The target, the bacterial PTS mannose transporter subunit IIAB: MNLSENNIFLNLNVESRDELFDFLSSNAFKHNYVNDIKKTMEAFIDREKESSTGLIDGFAIPHAKDDAVITPTVFFAKLAKPIEWETFDESNVQYVFALFVPKNEAGTTHIMMISKLATALMEDDFKNEIKASTDINKIISLISKEMTREVLV

The starting design, a 68-residue minibinder: MKERVLNLTEDELDMLLKMFVFLVDDESFRIVIFAIQRGREPELTDEEIERKFEYYVRRRDERRRRHR

Backbone model:
């Protein structure tokens, strides 16, 4: 998985979770990572109905598993302001790792991507660096390092 | 192999598993918790790991009931 400037959104101005999912799905379509904006957005929304993907320290890992996804992809969005989202520590969400997974890869690629990111969120250094950085190239480097790490699974 | 999971404290592991059970479906969480626990404590029986799986699933379900 190769990350580029197209995967990183800084100071993103959205007011709700649904607005965020629309933005991310539209951008994924623009770059041919998905072939249907509406189906992709619905996949994010339907996943949240199962259980919230909001985590700790302002982070969330929403994910869309759908046939509309062509290429497994990770977007990182640093929001201009936190938005309401159910989380484990009752923080609002400002830092979003959005995952796009083809339905036929949901059992392996999906687990692997989530495992790498959730494990990275256990490290204060990773969280502090990703929150503090305004340098897209630094953010790409931080995320790429975690996505290439070997995990137990 | 350098695995962050092997070096987590018990409190950090507890938080990680609490997050995983919400992030993936039950079948995927079973795969994850078995892989993690066998890596950390290779002598655990399948039954002991299954009880840990059930513990986190039950805690997730209890949290969902408190949520509106």
């Amino acid at each position: 998985m190769n990350l580029s400037e197209n995967n990183i959104f800084l100071n993103l101005n959205v007011e709700s979770r649904d607005e965020l999912f629309d933005f991310l799905s539209s951008n994924a379509f623009k770059h041919n990572y998905v072939n249907d904006i509406k189906k992709t957005m619905e996949a994010f929304i339907d996943r949240e109905k199962e259980s919230s993907t909001g985590l700790i320290d302002g982070f969330a890992i929403p994910h869309a598993k759908d046939d509309a996804v062509i290429t497994p992809t990770v977007f990182f969005a640093k929001l201009a302001k936190p938005i309401e989202w159910e989380t484990f520590d009752e923080s609002n969400v400002q830092y979003v790792f959005a995952l796009f997974v083809p339905k036929n890869e949901a059992g392996t690629t999906h687990i692997m991507m989530i495992s790498k990111l959730a494990t990275a969120l256990m490290e204060d250094d990773f969280k502090n660096e990703i929150k503090a950085s305004t340098d897209i190239n630094k953010i790409i480097s931080l995320i790429s390092k975690e996505m290439t790490r070997e995990v137990l699974v | 192999m350098k695995e962050r999971v092997l070096n987590l404290t018990e409190d950090e592991l507890d938080m990680l598993l609490k997050m995983f059970v919400f992030l993936v479906d039950d079948e995927s969480f079973r795969i994850v918790i078995f892989a993690i626990q066998r890596g950390r404590e290779p002598e655990l029986t399948d039954e002991e790991i299954e009880r840990k799986f059930e513990y986190y699933v039950r805690r997730r379900d209890e949290r969902r009931r408190r949520h509106r």

The site combined a helical face of the target, running through I111, I114, S115, A118 and M122, with loops bearing S51, T53, L55, I56 and F88. The binder laid helix 2 across this largely nonpolar surface. Its helix 1 offered R4 to the target's acidic E123 and E146, helix 3 met target I111, L152 and V153, and helix 4 made hydrogen bonds around target S51 and E86.

All structures here were computer models, and their binding was predicted from the modelled interfaces, not measured. Each mutant was made from and compared with the template, the best binder up to that point.

## Mutant 1: M1K + L23S

Binder M1 only grazed target E150, whereas L23, on helix 2, nestled against target T53, L55 and I114 and made a backbone hydrogen bond to H63. The pair was predicted to diminish binding severely. No reliable complex emerged, so the cause is uncertain, although replacing a well-packed leucine with a small polar serine is the likelier culprit.

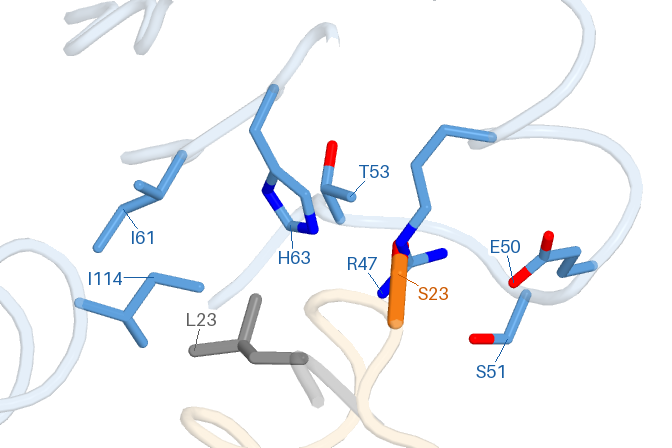
L23S laid onto the template's pose near target T53, H63 and I114, with the old side chain gray, the new one orange and target residues blue. Throughout, dashed lines are the polar contacts of just the one model drawn; the text follows the consensus of the predictions, so the two can differ.

## Mutant 2: L23H

Here the same leucine, with its packing against target T53, L55 and I114, was replaced on its own. Histidine was predicted to diminish binding, and the binder could not be placed with confidence. A flat, polar ring probably made a poor substitute for an aliphatic side chain among these neighbours.

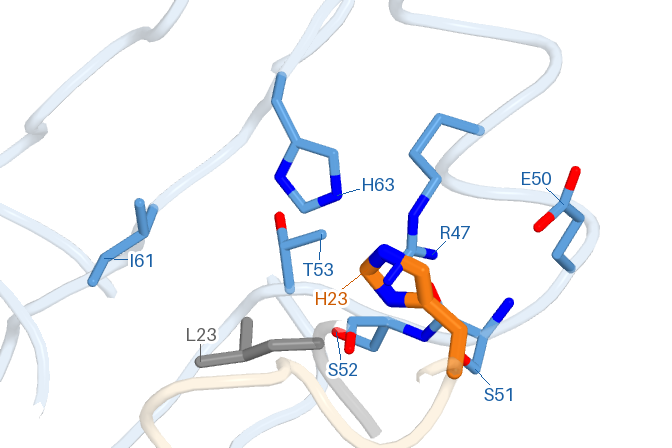
L23H laid onto the template's pose, beside target T53, I61 and H63.

## Mutant 3: S28T + R63Y

S28 on binder helix 3 rested against target I111, and R63 on helix 4 hydrogen-bonded to the backbone of target T87. Together the mutations diminished predicted binding. One added a branch and the other exchanged a flexible cation for a ring, but without a trustworthy pose neither could be singled out.

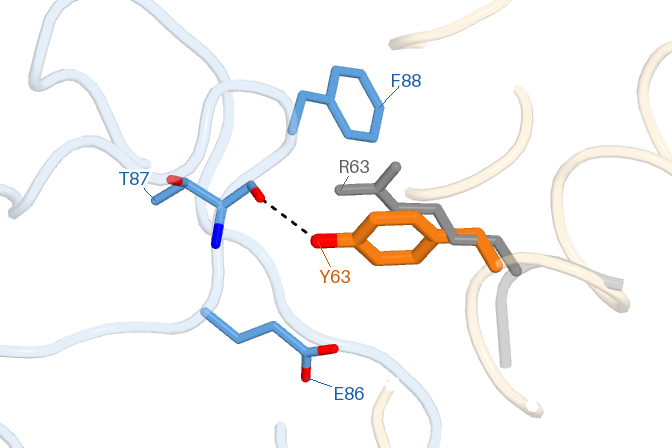
R63Y beside target E86, T87 and F88.

## Mutant 4: L6I + L23G

Binder L6, on helix 1, had no consistent partner on the target, while L23 sat among target T53, L55 and I114. Predicted binding fell steeply, and the modelling gave no dependable pose. Glycine removes the side chain entirely and tends to loosen helices, so it plausibly did most of the damage, though L6I was not tested alone.

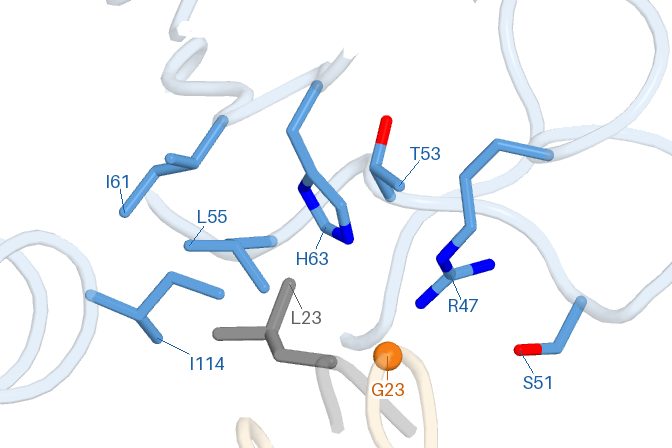
L23G laid onto the template's pose, among target T53, L55, I61 and I114.

## Mutant 5: L6V + S28F

This mutant shortened binder L6, which lacked any steady target contact, and greatly enlarged S28, the neighbour of target I111. It was predicted to diminish binding, leaving the starting design as the template. The complex was too uncertain to interpret. Space at position 28 may be limited, but both larger residues tried there came with a second mutation.

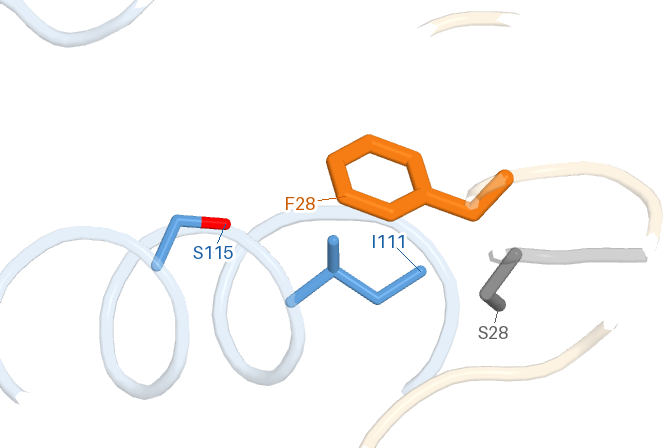
S28F next to target I111 and S115.

## Mutant 6: F22Q

F22 on binder helix 2 leaned on target S51 and F88, with backbone hydrogen bonds to R47 and S51. Glutamine was predicted to boost binding greatly, and this mutant became the template.

Q22 kept the backbone bonds and the F88 contact, and added a hydrogen bond to the backbone of target S52. Elsewhere, binder M19 gained contact with target A118, while binder R63 lost its bond to target T87. The target loop presented polar backbone groups here, which an amide could presumably satisfy as a phenyl ring could not.

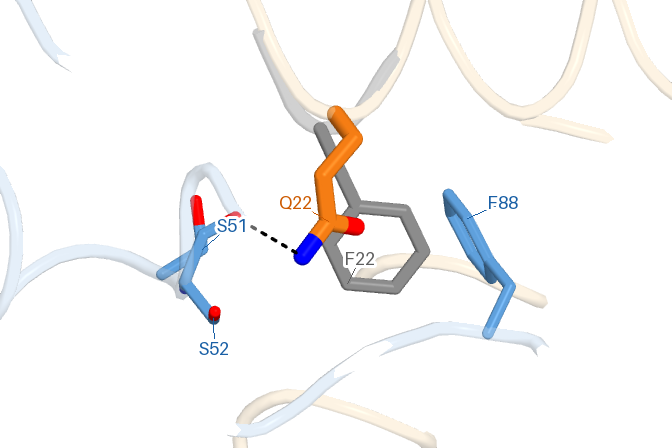
F22Q beside target S51, S52 and F88.

## Mutant 7: F20L

In the new template, binder F20 lay against S115 and A118 on the target helix. Leucine left predicted binding essentially unchanged, so the template stayed. It touched the same residues, suggesting that this patch had no particular need for an aromatic ring.

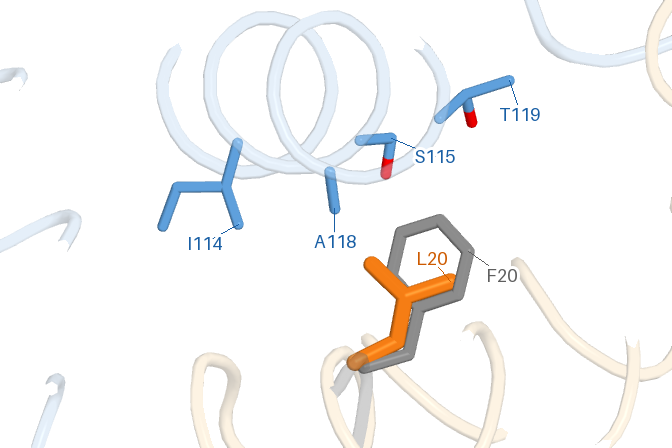
F20L facing target I114, S115, A118 and T119.

## Mutant 8: H67R

H67, near the end of binder helix 4, touched and hydrogen-bonded to target E86. Arginine made no appreciable difference to predicted binding and was not kept. It formed a salt bridge with E86, bonded to the backbone of target E48 and reached S51 and S52, but it also approached the positive charge of target R17. That repulsion, or the cost of ordering a long side chain, may have cancelled the gains.

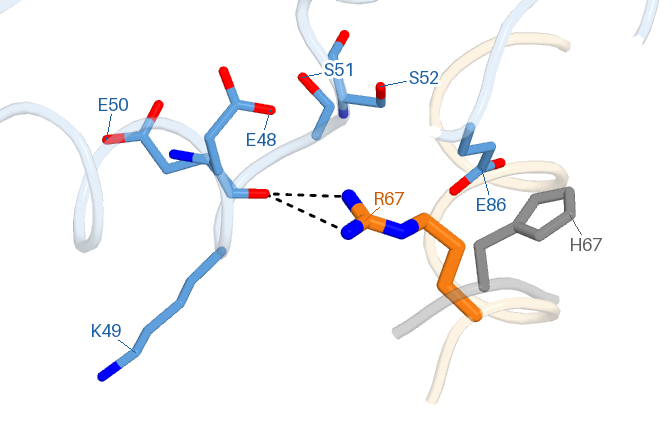
H67R near target E48, S51, S52 and E86.

## Mutant 9: K2D + F20L

Binder K2, in the N-terminal loop, made no lasting target contact, and F20 faced target S115 and A118. The combination was predicted to boost binding, and both mutations entered the template. D2 now rested on target V151, while L20 preserved the phenylalanine's contacts. Since F20L alone had been neutral, K2D probably supplied the benefit, alone or in concert with it. Besides the added packing, the charge reversal might have suited the neighbourhood of target R149.

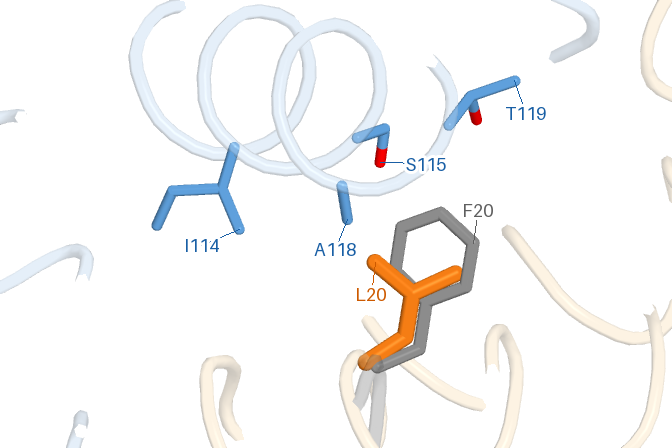
F20L alongside target S115 and A118.

## Mutant 10: K18R + V24L

K18 on binder helix 2 contacted target F88, and V24, in the loop just after that helix, contacted target I114. These conservative mutations boosted predicted binding and were both carried forward.

Each new side chain kept its predecessor's partner. In addition, binder L23 settled against target H63, and binder R63 formed a salt bridge with target E86 and regained its bond to the T87 backbone. The larger residues may have improved how the binder was seated, but their contributions could not be separated.

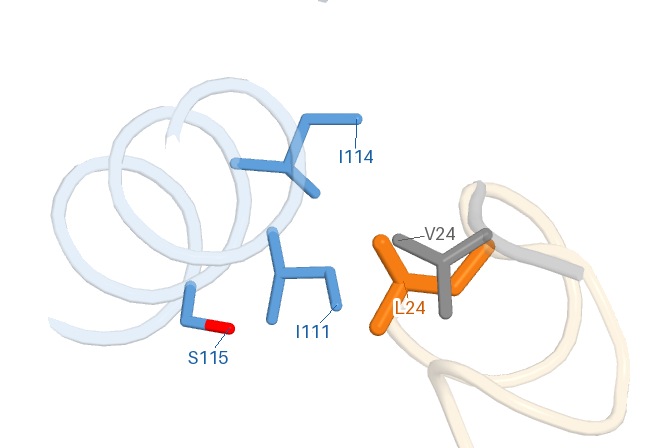
V24L beside target I111, I114 and S115.

## Mutant 11: R18L

The newly installed R18, lying against target F88, was exchanged for leucine. Predicted binding was about the same, and the template retained arginine. L18 still met F88, and binder Q22 picked up packing with target S51. The hydrocarbon part of residue 18 therefore seemed to matter more than its charge.

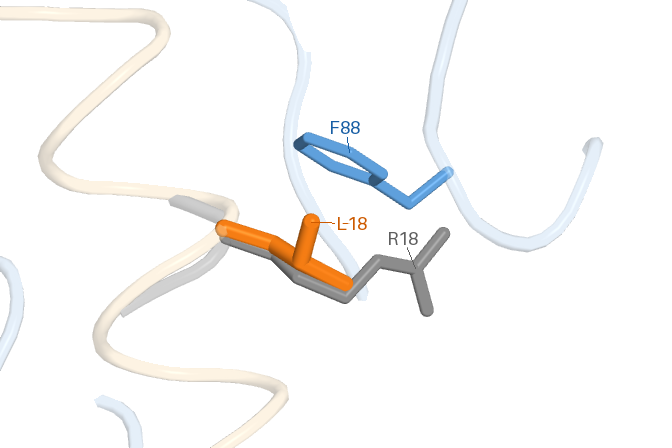
R18L next to target F88.

## Mutant 12: L16T + M19V

On binder helix 2, L16 covered target A118 and M122, and M19 stretched among target L55, I56, F88 and A118. Shortening both was predicted to diminish binding sharply. T16 merely brushed target T119 and M122, and V19 held only L55 and A118. Binder R18 also lost contact with target F88. Poorer filling of the hydrophobic centre is the likely explanation, perhaps compounded by placing two β-branched residues in a helix.

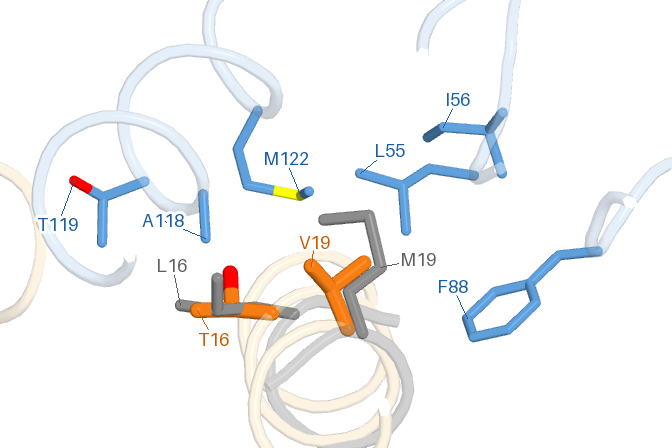
L16T + M19V opposite target L55, I56, F88, A118 and M122.

## Mutant 13: D2A + L16F

In the template, binder D2 touched target T119 and V151, and L16 lay over target A118 and M122. The prediction for the pair was diminished binding. F16 kept the leucine's partners and added T119, but A2 hardly reached the target, and binder M1 lost its main-chain hydrogen bond with target L152. A new salt bridge from binder D25 to target K65 evidently did not compensate. Either a loosened N terminus or the bulkier ring could have been responsible.

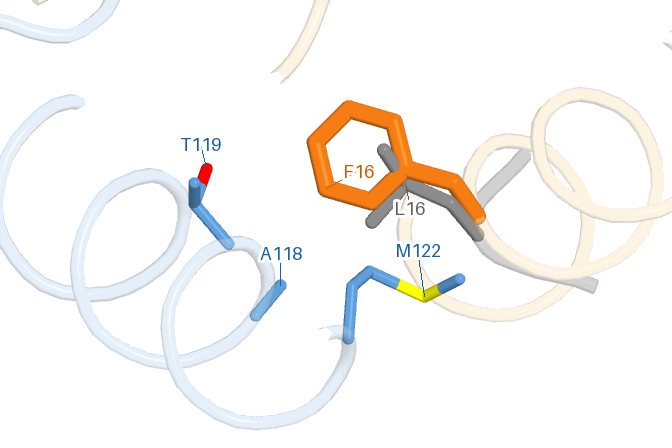
L16F against target A118, T119 and M122.

## Mutant 14: E12A

E12, early in binder helix 2, leaned on target M122. Trimming it to alanine was predicted to have little effect on binding, and the template stood. A12 scarcely met M122, and binder R4 slipped off target T119 and A120, so those contacts appeared to contribute little.

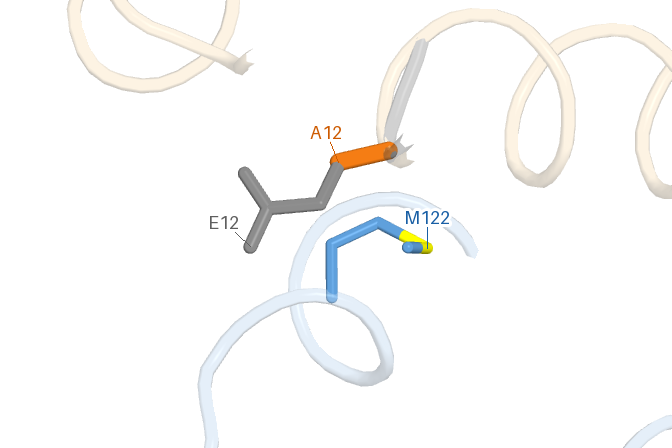
E12A beside target M122.

## Mutant 15: Q22H

Binder Q22 touched target F88, bonded to the S52 backbone and made backbone hydrogen bonds to R47 and S51. With histidine, predicted binding diminished. The R47 and F88 contacts survived, but the bonds to S51 and S52 disappeared, and binder M19 parted from target F88. Polarity alone was apparently insufficient: the loop seemed to favour glutamine's reach and flexibility over either ring tried here.

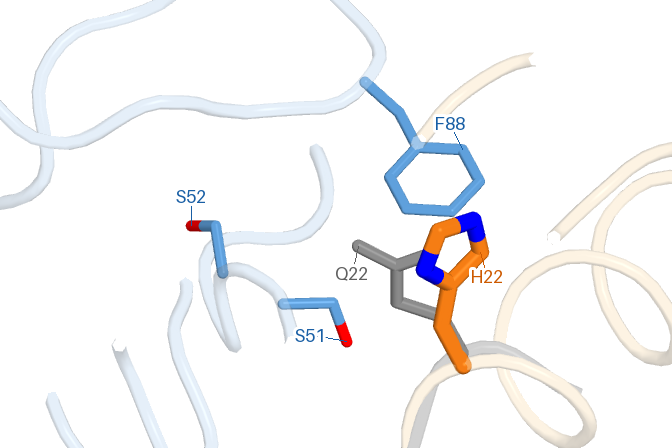
Q22H near target S51, S52 and F88.

## Mutant 16: L8E + M19I

Binder L8, in the loop before helix 2, skimmed target M122, while M19 spanned target L55, I56, F88 and A118. This pair was predicted to diminish binding. E8 made firmer contact with M122 but brought its negative charge close to target E123, and I19 no longer reached A118. Repulsion and lost packing could both have contributed.

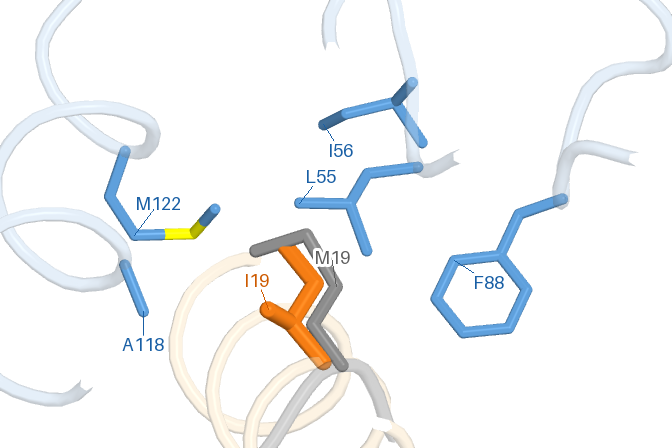
M19I among target L55, I56, F88, A118 and M122.

## Mutant 17: L8V

Binder L8, with only its glancing contact to target M122, was now changed alone. Valine diminished predicted binding. It had no stable target contact, binder R4 lost target A120, and binder D25 gained a salt bridge to target K65. These small shifts do not explain the result; leucine may have helped support the binder's own fold.

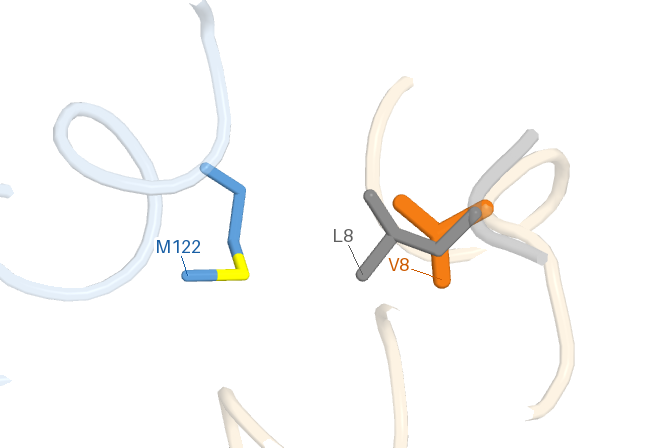
L8V near target M122.

## Mutant 18: L23F

In the template, binder L23 was enclosed by target T53, L55, I61, H63 and I114, with backbone hydrogen bonds to R47 and H63. Phenylalanine was predicted to diminish binding drastically. The ring met the same neighbours, but both hydrogen bonds were gone. Binder L20 also left target A118, and binder M1 lost its bond to target L152. The ring was probably too large for the pocket and displaced the helix.

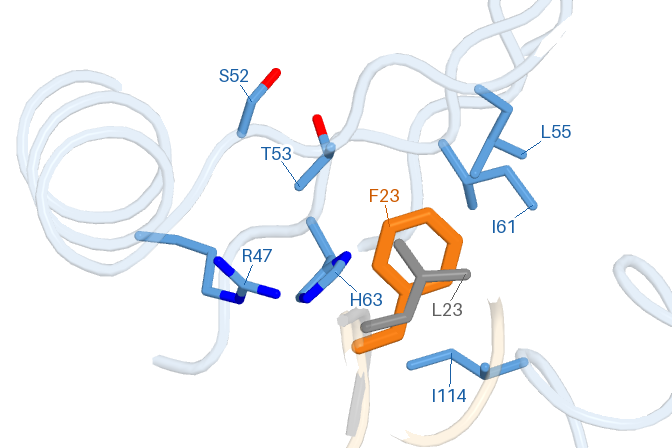
L23F among target R47, T53, L55, I61, H63 and I114.

## The best design and what the target favours

Mutant 10 ranked highest overall. It carried K2D + K18R + F20L + F22Q + V24L and was predicted to bind far better than the starting design, through a confidently modelled interface.

Its sequence: MDERVLNLTEDELDMLLRMLVQLLDDESFRIVIFAIQRGREPELTDEEIERKFEYYVRRRDERRRRHR

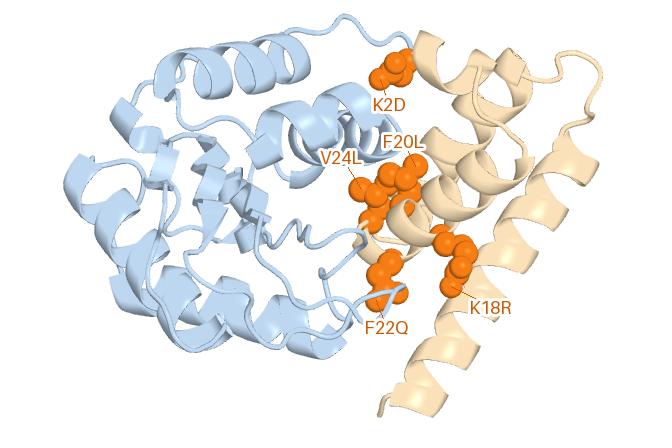
The whole final complex, with the target pale blue, the binder pale orange and the side chains that differ from the start as orange spheres.

The predictions favour a binder whose helix 2 fits the target's hydrophobic surface closely. At binder position 23 they favour leucine in the pocket formed by target T53, L55, I61, H63 and I114. They also favour L16 over target A118 and M122, and a long, flexible M19 bridging target L55, I56, F88 and A118, although those two positions were changed only in double mutants. At position 22 the preference is for glutamine, hydrogen-bonded to the target's S51–S52 loop.

Around this core, the best models had binder D2 by target V151, L24 on target I114, a small S28 against target I111, and R4 and R63 paired with target E146 and E86, respectively. Binder positions 12, 18, 20 and 67 tolerated the alternatives tried. The predictions argue against small, polar or aromatic residues at 23, rings at 22 and valine at 8, and more tentatively against β-branched residues at 16 and 19 or an acid beside target E123.